Client: The target is a response regulator transcription factor from Ferruginibacter: MAKILIVEDTEDILEMLDFIIQRHGHQSSVACCRAELLANLSIITPDLILMDVMLKNEDGRKLCKEVKETNPNIKVILLSASFEKLKTYRENKADDFIEKPFDINTLLAKINKHLS

The starting nanobody, numbered sequentially, is: QVQLQESGGGLVQPGGSLRLSCAASGSISDINITGWYRQTPGNQRELVATITDDGRIRYADSLKGRFTISRENAENTVYLQMNSLKPEDTAIYYCKYLDFDYYFIPNSYWGQGTQVTVSS

Structure prediction before any mutation:
Amino acid sequence: MAKILIVEDTEDILEMLDFIIQRHGHQSSVACCRAELLANLSIITPDLILMDVMLKNEDGRKLCKEVKETNPNIKVILLSASFEKLKTYRENKADDFIEKPFDINTLLAKINKHLS
Amino acid sequence: QVQLQESGGGLVQPGGSLRLSCAASGSISDINITGWYRQTPGNQRELVATITDDGRIRYADSLKGRFTISRENAENTVYLQMNSLKPEDTAIYYCKYLDFDYYFIPNSYWGQGTQVTVSS
């Protein structure tokens, strides 16, 4: 079992991700913005973060770098509909990426890859 | 397409109870989340409770203990039992059904709402 933090500002997507992750036996926490991300990190240390690149007031790629600066062992997977924003994921210190739209099996395989 | 039929709202005295029902029909997915939301004039809809197809429940923190969500899978019906009602619980209560396809694209559907009024 792992602790997974979901950073996504679209409520339906957040609920879907939260549901699927819990359904597959992981613990999940949610954040809609930088403030909630930092609040979560002050209370828990997740094993993995699913980070949407396109957040209303923020860039998930920059948040990924910020998280990695103080928490280098936390795995981060970036999510975006724009492959152009994902192909440089290593420059943002992310461990992997998932392009939207994706299927549930792809999501779970990426998560499991980085949790072992 | 999913259609939602809400029922059970009405006028009740403080301290009373109501049971809301949300019956879903149409193309019901095996994997879904159904919930209750409420809205007062001039405000955004706020979460009350959700329940998944496999029975996982979430409540809004402020409402924990007074409201209970449950589901009857054979009837595709979700219930909200509201006890110890207070005037601040007065709102239109909406049922929301959320599923997603294989490609993880969300589909949400809303009921028309049922009025709950708690007055002294």

Consultant: All structures and binding effects here are computed, and would need confirming by experiment.

Client: Tell me plainly whether the replacement I33V helps or harms predicted binding.

Consultant: Harms. In CDR1, I33 rests against the target's E15 and F19. With valine, the candidate has no reliable placement on the target, so isoleucine's extra reach may matter.

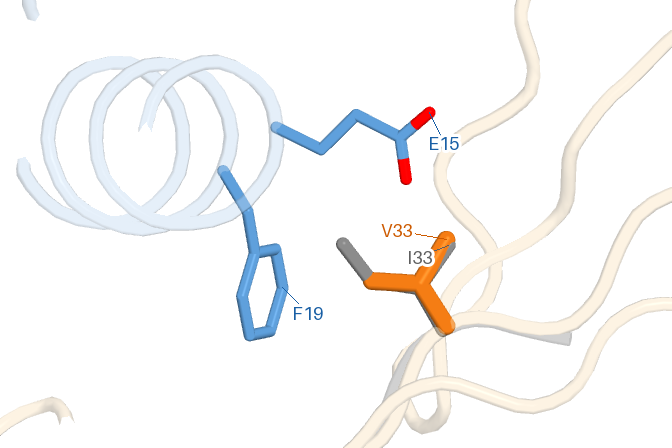
I33V beside target E15 and F19, with the old side chain gray, the new one orange and target residues blue. Throughout, dashed lines are the polar contacts of just the one model drawn; the text counts only contacts that most of the models share.

Client: What's the predicted effect of Y103D on binding?

Consultant: Negative. Y103, in CDR3, only grazes the target's P101, F102 and D103, yet aspartate leaves the binding mode uncertain. The ring may contribute more than those light contacts suggest.

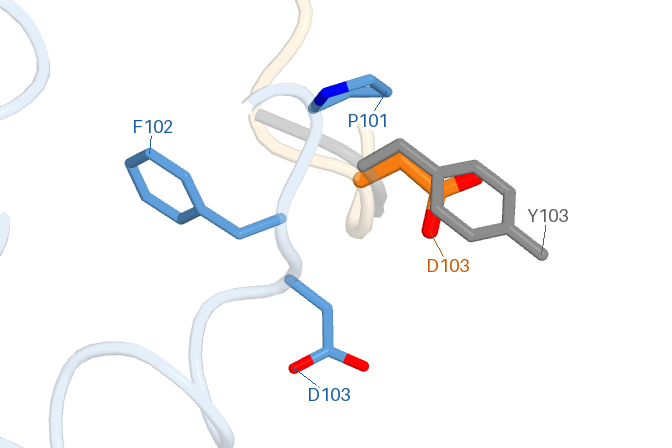
Y103D with target P101, F102 and D103.

Client: I'd welcome your opinion on whether K96H pushes modelled affinity up or down.

Consultant: Down, sharply. K96 in CDR3 forms salt bridges with the target's D12 and E15. Histidine, shorter and mostly uncharged, probably cannot replace them, and no convincing complex emerges.

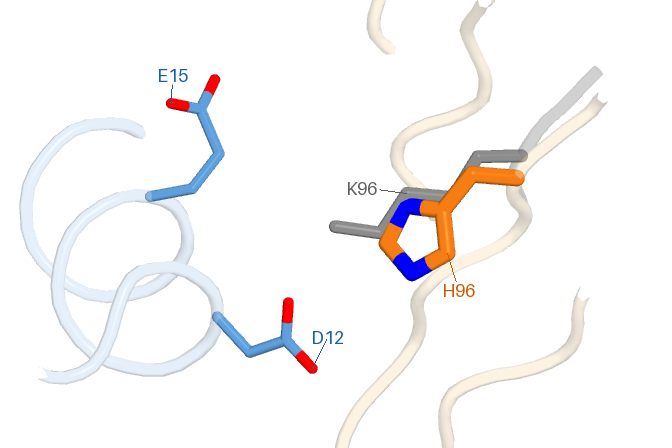
K96H with target D12 and E15.

Client: Does D54N leave predicted binding intact?

Consultant: No, it impairs it. D54 in CDR2 pairs with the target's R23. Asparagine is similar in size but neutral, so losing that salt bridge may be why the candidate cannot be placed reliably.

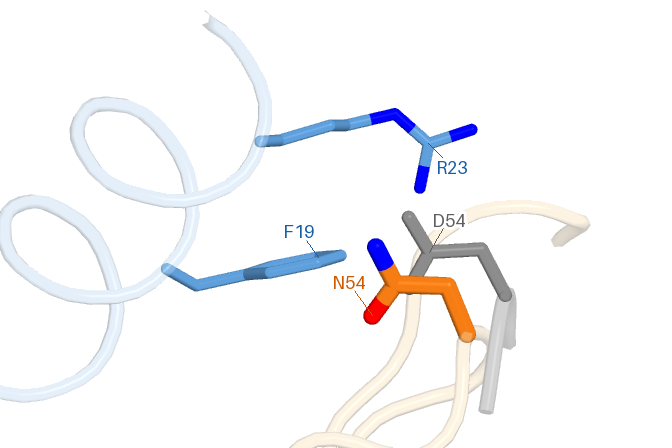
D54N with target F19 and R23.

Client: Might the D53Y candidate be expected to bind more poorly?

Consultant: No; it should bind far better, and becomes the best design so far. This CDR2 position trades a salt bridge with the target's R23 for a glancing contact with F19. Elsewhere, the binder's D30 gains a backbone hydrogen bond to R23, while its Y37 and D54 settle against target E11 and F19, respectively. Binder L98 loses contact with target E15, and binder P106 and S108 with target D12. The benefit may come from this wider rearrangement.

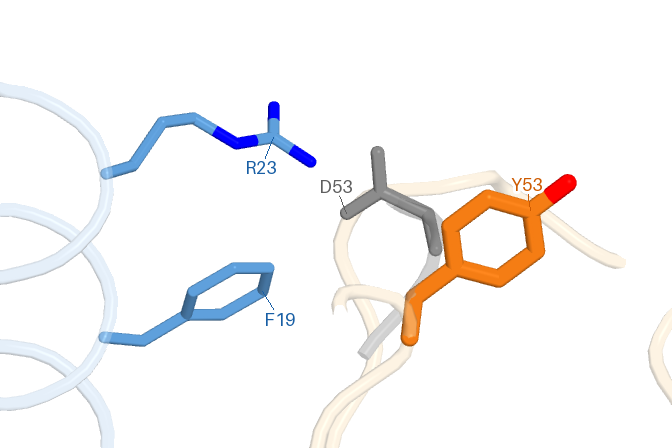
D53Y with target F19 and R23.

Client: With D53Y carried forward, does T52N help or harm predicted binding?

Consultant: It helps, making this the best design so far. Threonine and asparagine both lie against the target's F19 from CDR2, so the contacts don't explain the gain.

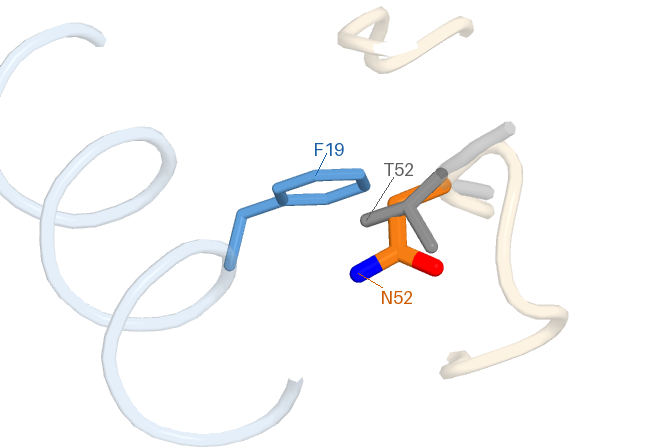
T52N with target F19.

Client: How does adding I105R affect computed binding?

Consultant: Neutral. Neither side chain at this CDR3 position keeps steady contact with the target, which may explain the tolerance. I105 stays.

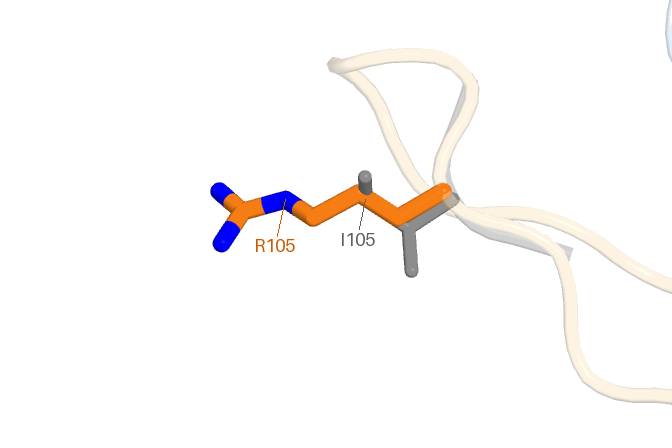
I105R, with no target residue close enough to draw.

Client: Would you expect Y103E to push affinity up or down?

Consultant: Down. In the best design so far, Y103 leans on the target's D103, whereas glutamate merely brushes that loop. Binder Y102 also loses its packing against target I104, and binder F104 against D103. Charge repulsion could contribute, as could losing a ring that supports its neighbours.

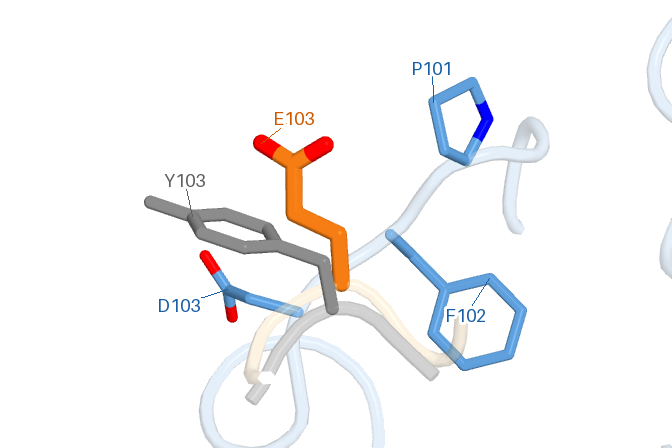
Y103E with target P101, F102 and D103.

Client: Is binding predicted to survive L98N intact?

Consultant: No, it is badly impaired. L98 in CDR3 sits against the target's D12, and with asparagine no dependable binding mode appears. Leucine's nonpolar bulk seems useful even beside an acidic residue.

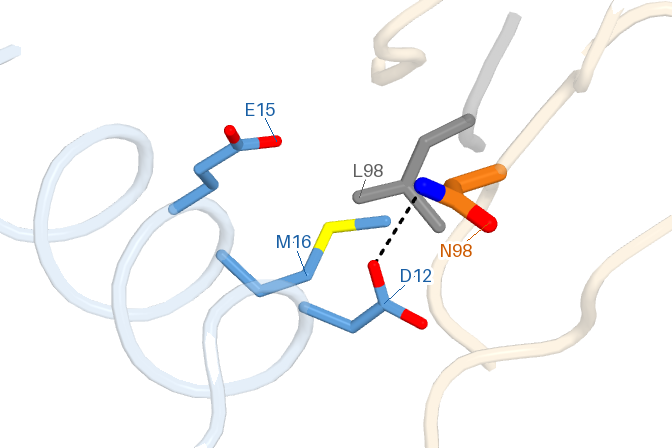
L98N with target D12, E15 and M16.

Client: Might Y103S be expected to weaken binding?

Consultant: Yes, poorer binding is expected. Serine only skims the target loop around D103. Binder T50 loses its contacts with target E15, and binder Y102 its hydrogen bond to target N105. New contacts from binder L98 and S108 to target M16 and D12 apparently don't compensate. Since neutral serine does worse just as both acids do, the missing ring is a likelier common cause than charge.

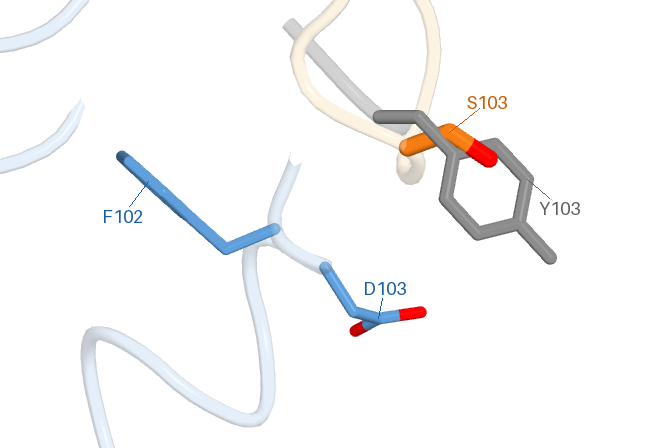
Y103S with target F102 and D103.

Client: Plainly, does T50I help or harm modelled binding?

Consultant: Neither, really. T50 in CDR2 touches the target's E15 and hydrogen-bonds to it. Isoleucine keeps only the packing, so the bond may be dispensable or offset by added bulk. T50 stays.

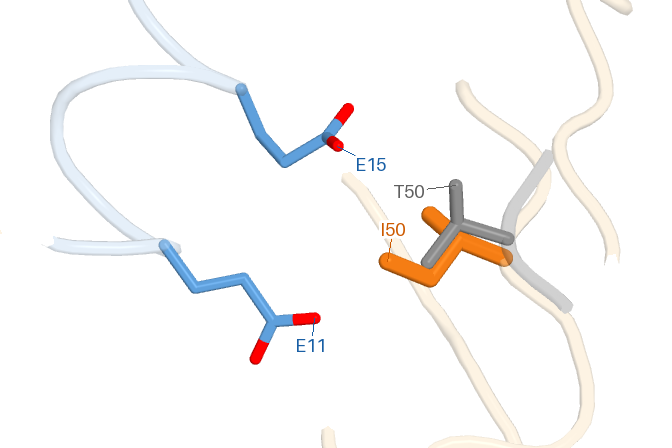
T50I with target E11 and E15.

Client: What's the expected effect of R58P on binding?

Consultant: Strongly negative. R58 in CDR2 makes a salt bridge with the target's E15 and lies against its V30. Proline removes both charge and reach and may distort the backbone; the candidate has no trustworthy placement.

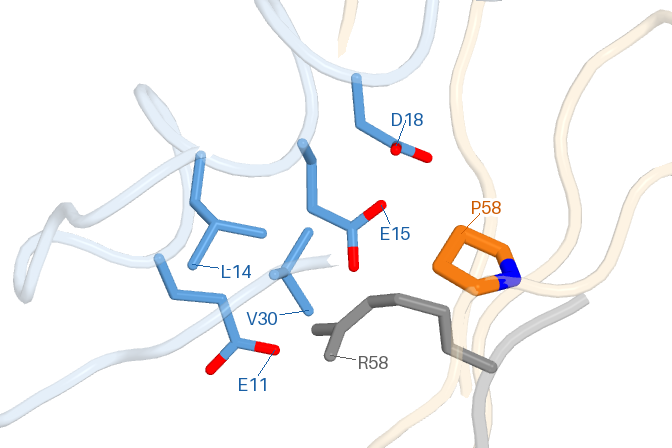
R58P laid onto the earlier design's pose, with target E11, L14, E15, D18 and V30.

Client: In your opinion, does I31L move predicted affinity up or down?

Consultant: Up, and it joins D53Y and T52N in the best design so far. Both side chains meet the target's F19 from CDR1. Leucine's different branching may fit the ring better, though the contacts don't show why.

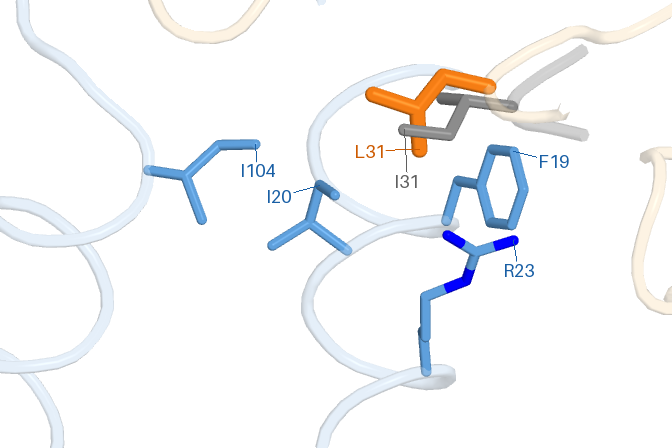
I31L with target F19, I20, R23 and I104.

Client: Does F104K leave computed binding intact?

Consultant: No, it impairs it severely. F104 in CDR3 nestles among the target's M16, L17, I20, F102, D103, I104 and L107, a largely hydrophobic patch. Lysine makes no lasting contact, probably because burying its charge is costly. Binder T50 also loses packing against target E15, and new contacts from binder Y102 and P106 to target H24 and D12 don't rescue the candidate.

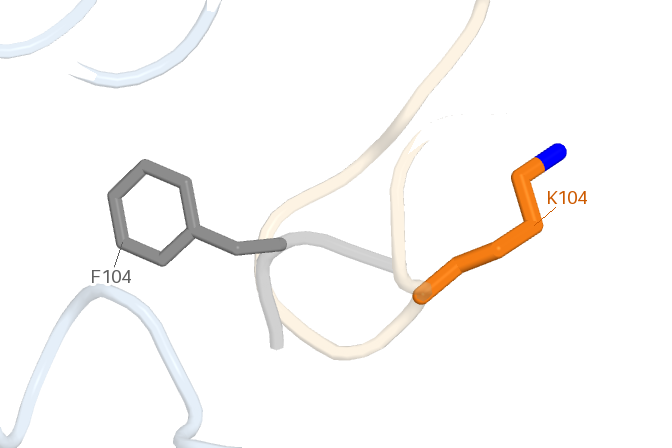
F104K, with the old binder laid onto the new pose and no target residue close enough to draw.

Client: Might the Y102V candidate bind more poorly?

Consultant: No; predicted binding is similar. Valine gives up this CDR3 position's contact with the target's D103, but retains both packing and a backbone-to-backbone hydrogen bond with its I104. That bond needs no ring, which may explain the tolerance. Y102 stays.

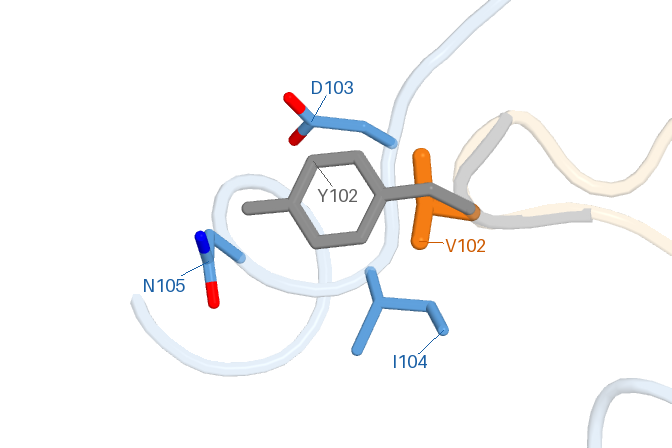
Y102V with target D103, I104 and N105.

Client: Tell me whether L98R is predicted to help or harm binding.

Consultant: Harm. Arginine replaces leucine's packing against the target's D12 with salt bridges to D12 and E15. However, the binder's framework Y37 loses its hydrogen bond and packing with target E11, and its T50 no longer nestles against E15. Taken with L98N, this suggests a compact nonpolar side chain fits here better than a polar one, even with complementary charge.

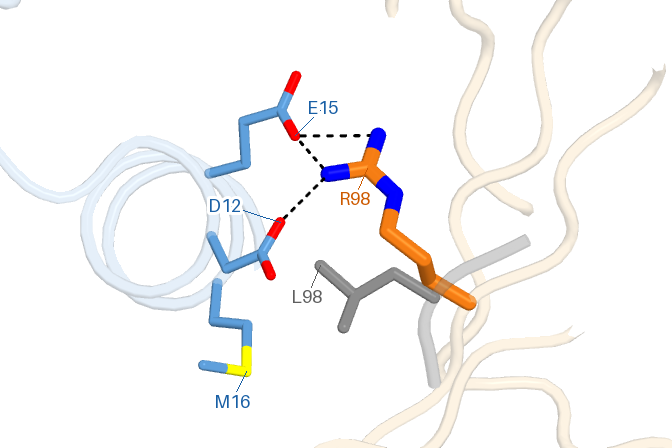
L98R with target D12, E15 and M16.

Client: And the modelled effect of T34M on binding?

Consultant: Neutral. Neither threonine nor methionine at this CDR1 position consistently touches the target, and the replacement is not kept.

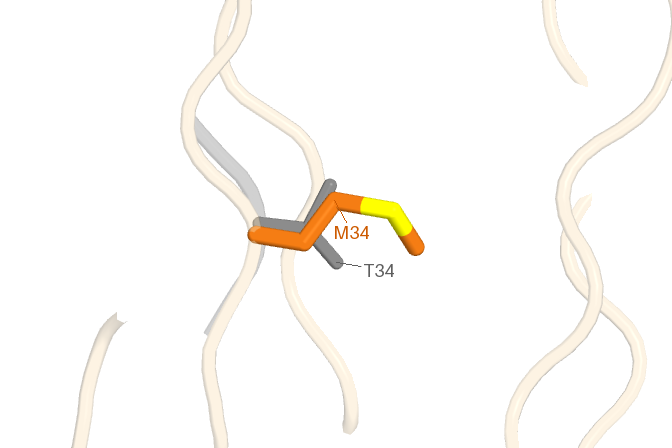
T34M, with no target residue close enough to draw.

Client: Which design comes out best overall?

Consultant: The one carrying I31L, T52N and D53Y, which has a confidently modelled interface and is predicted to bind far better than the start: QVQLQESGGGLVQPGGSLRLSCAASGSISDLNITGWYRQTPGNQRELVATINYDGRIRYADSLKGRFTISRENAENTVYLQMNSLKPEDTAIYYCKYLDFDYYFIPNSYWGQGTQVTVSS

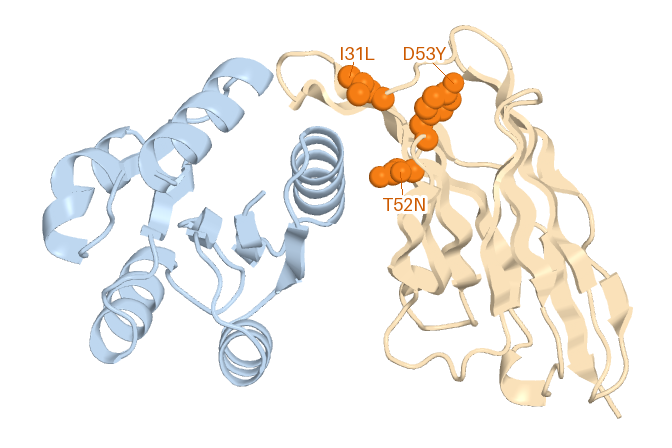
The whole final complex, with the target pale blue, the binder pale orange and the side chains changed by I31L, T52N and D53Y as orange spheres.

Client: So what does this target want from a binder?

Consultant: The predictions favor hydrophobic contacts flanked by matching charges. The binder's aromatic F104 and F100 cover the patch around target M16 and I20. Binder L31, I33, N52, Y53 and D54 gather around target F19, with leucine preferred at 31, isoleucine at 33, asparagine at 52 and tyrosine at 53. Beside the target's D103, binder position 103 does best with its tyrosine ring.

For charge, they favor long, basic side chains at binder 96 and 58, facing target D12 and E15, and an acid at binder 54, facing target R23. They argue against removing those charges, shortening binder I33, or putting the polar replacements tried here at binder 98, 103 or 104. Nor do they reward every salt bridge: D53Y surrenders one and fares far better, while L98R adds them and fares worse, so each pairing is best judged together with the packing around it.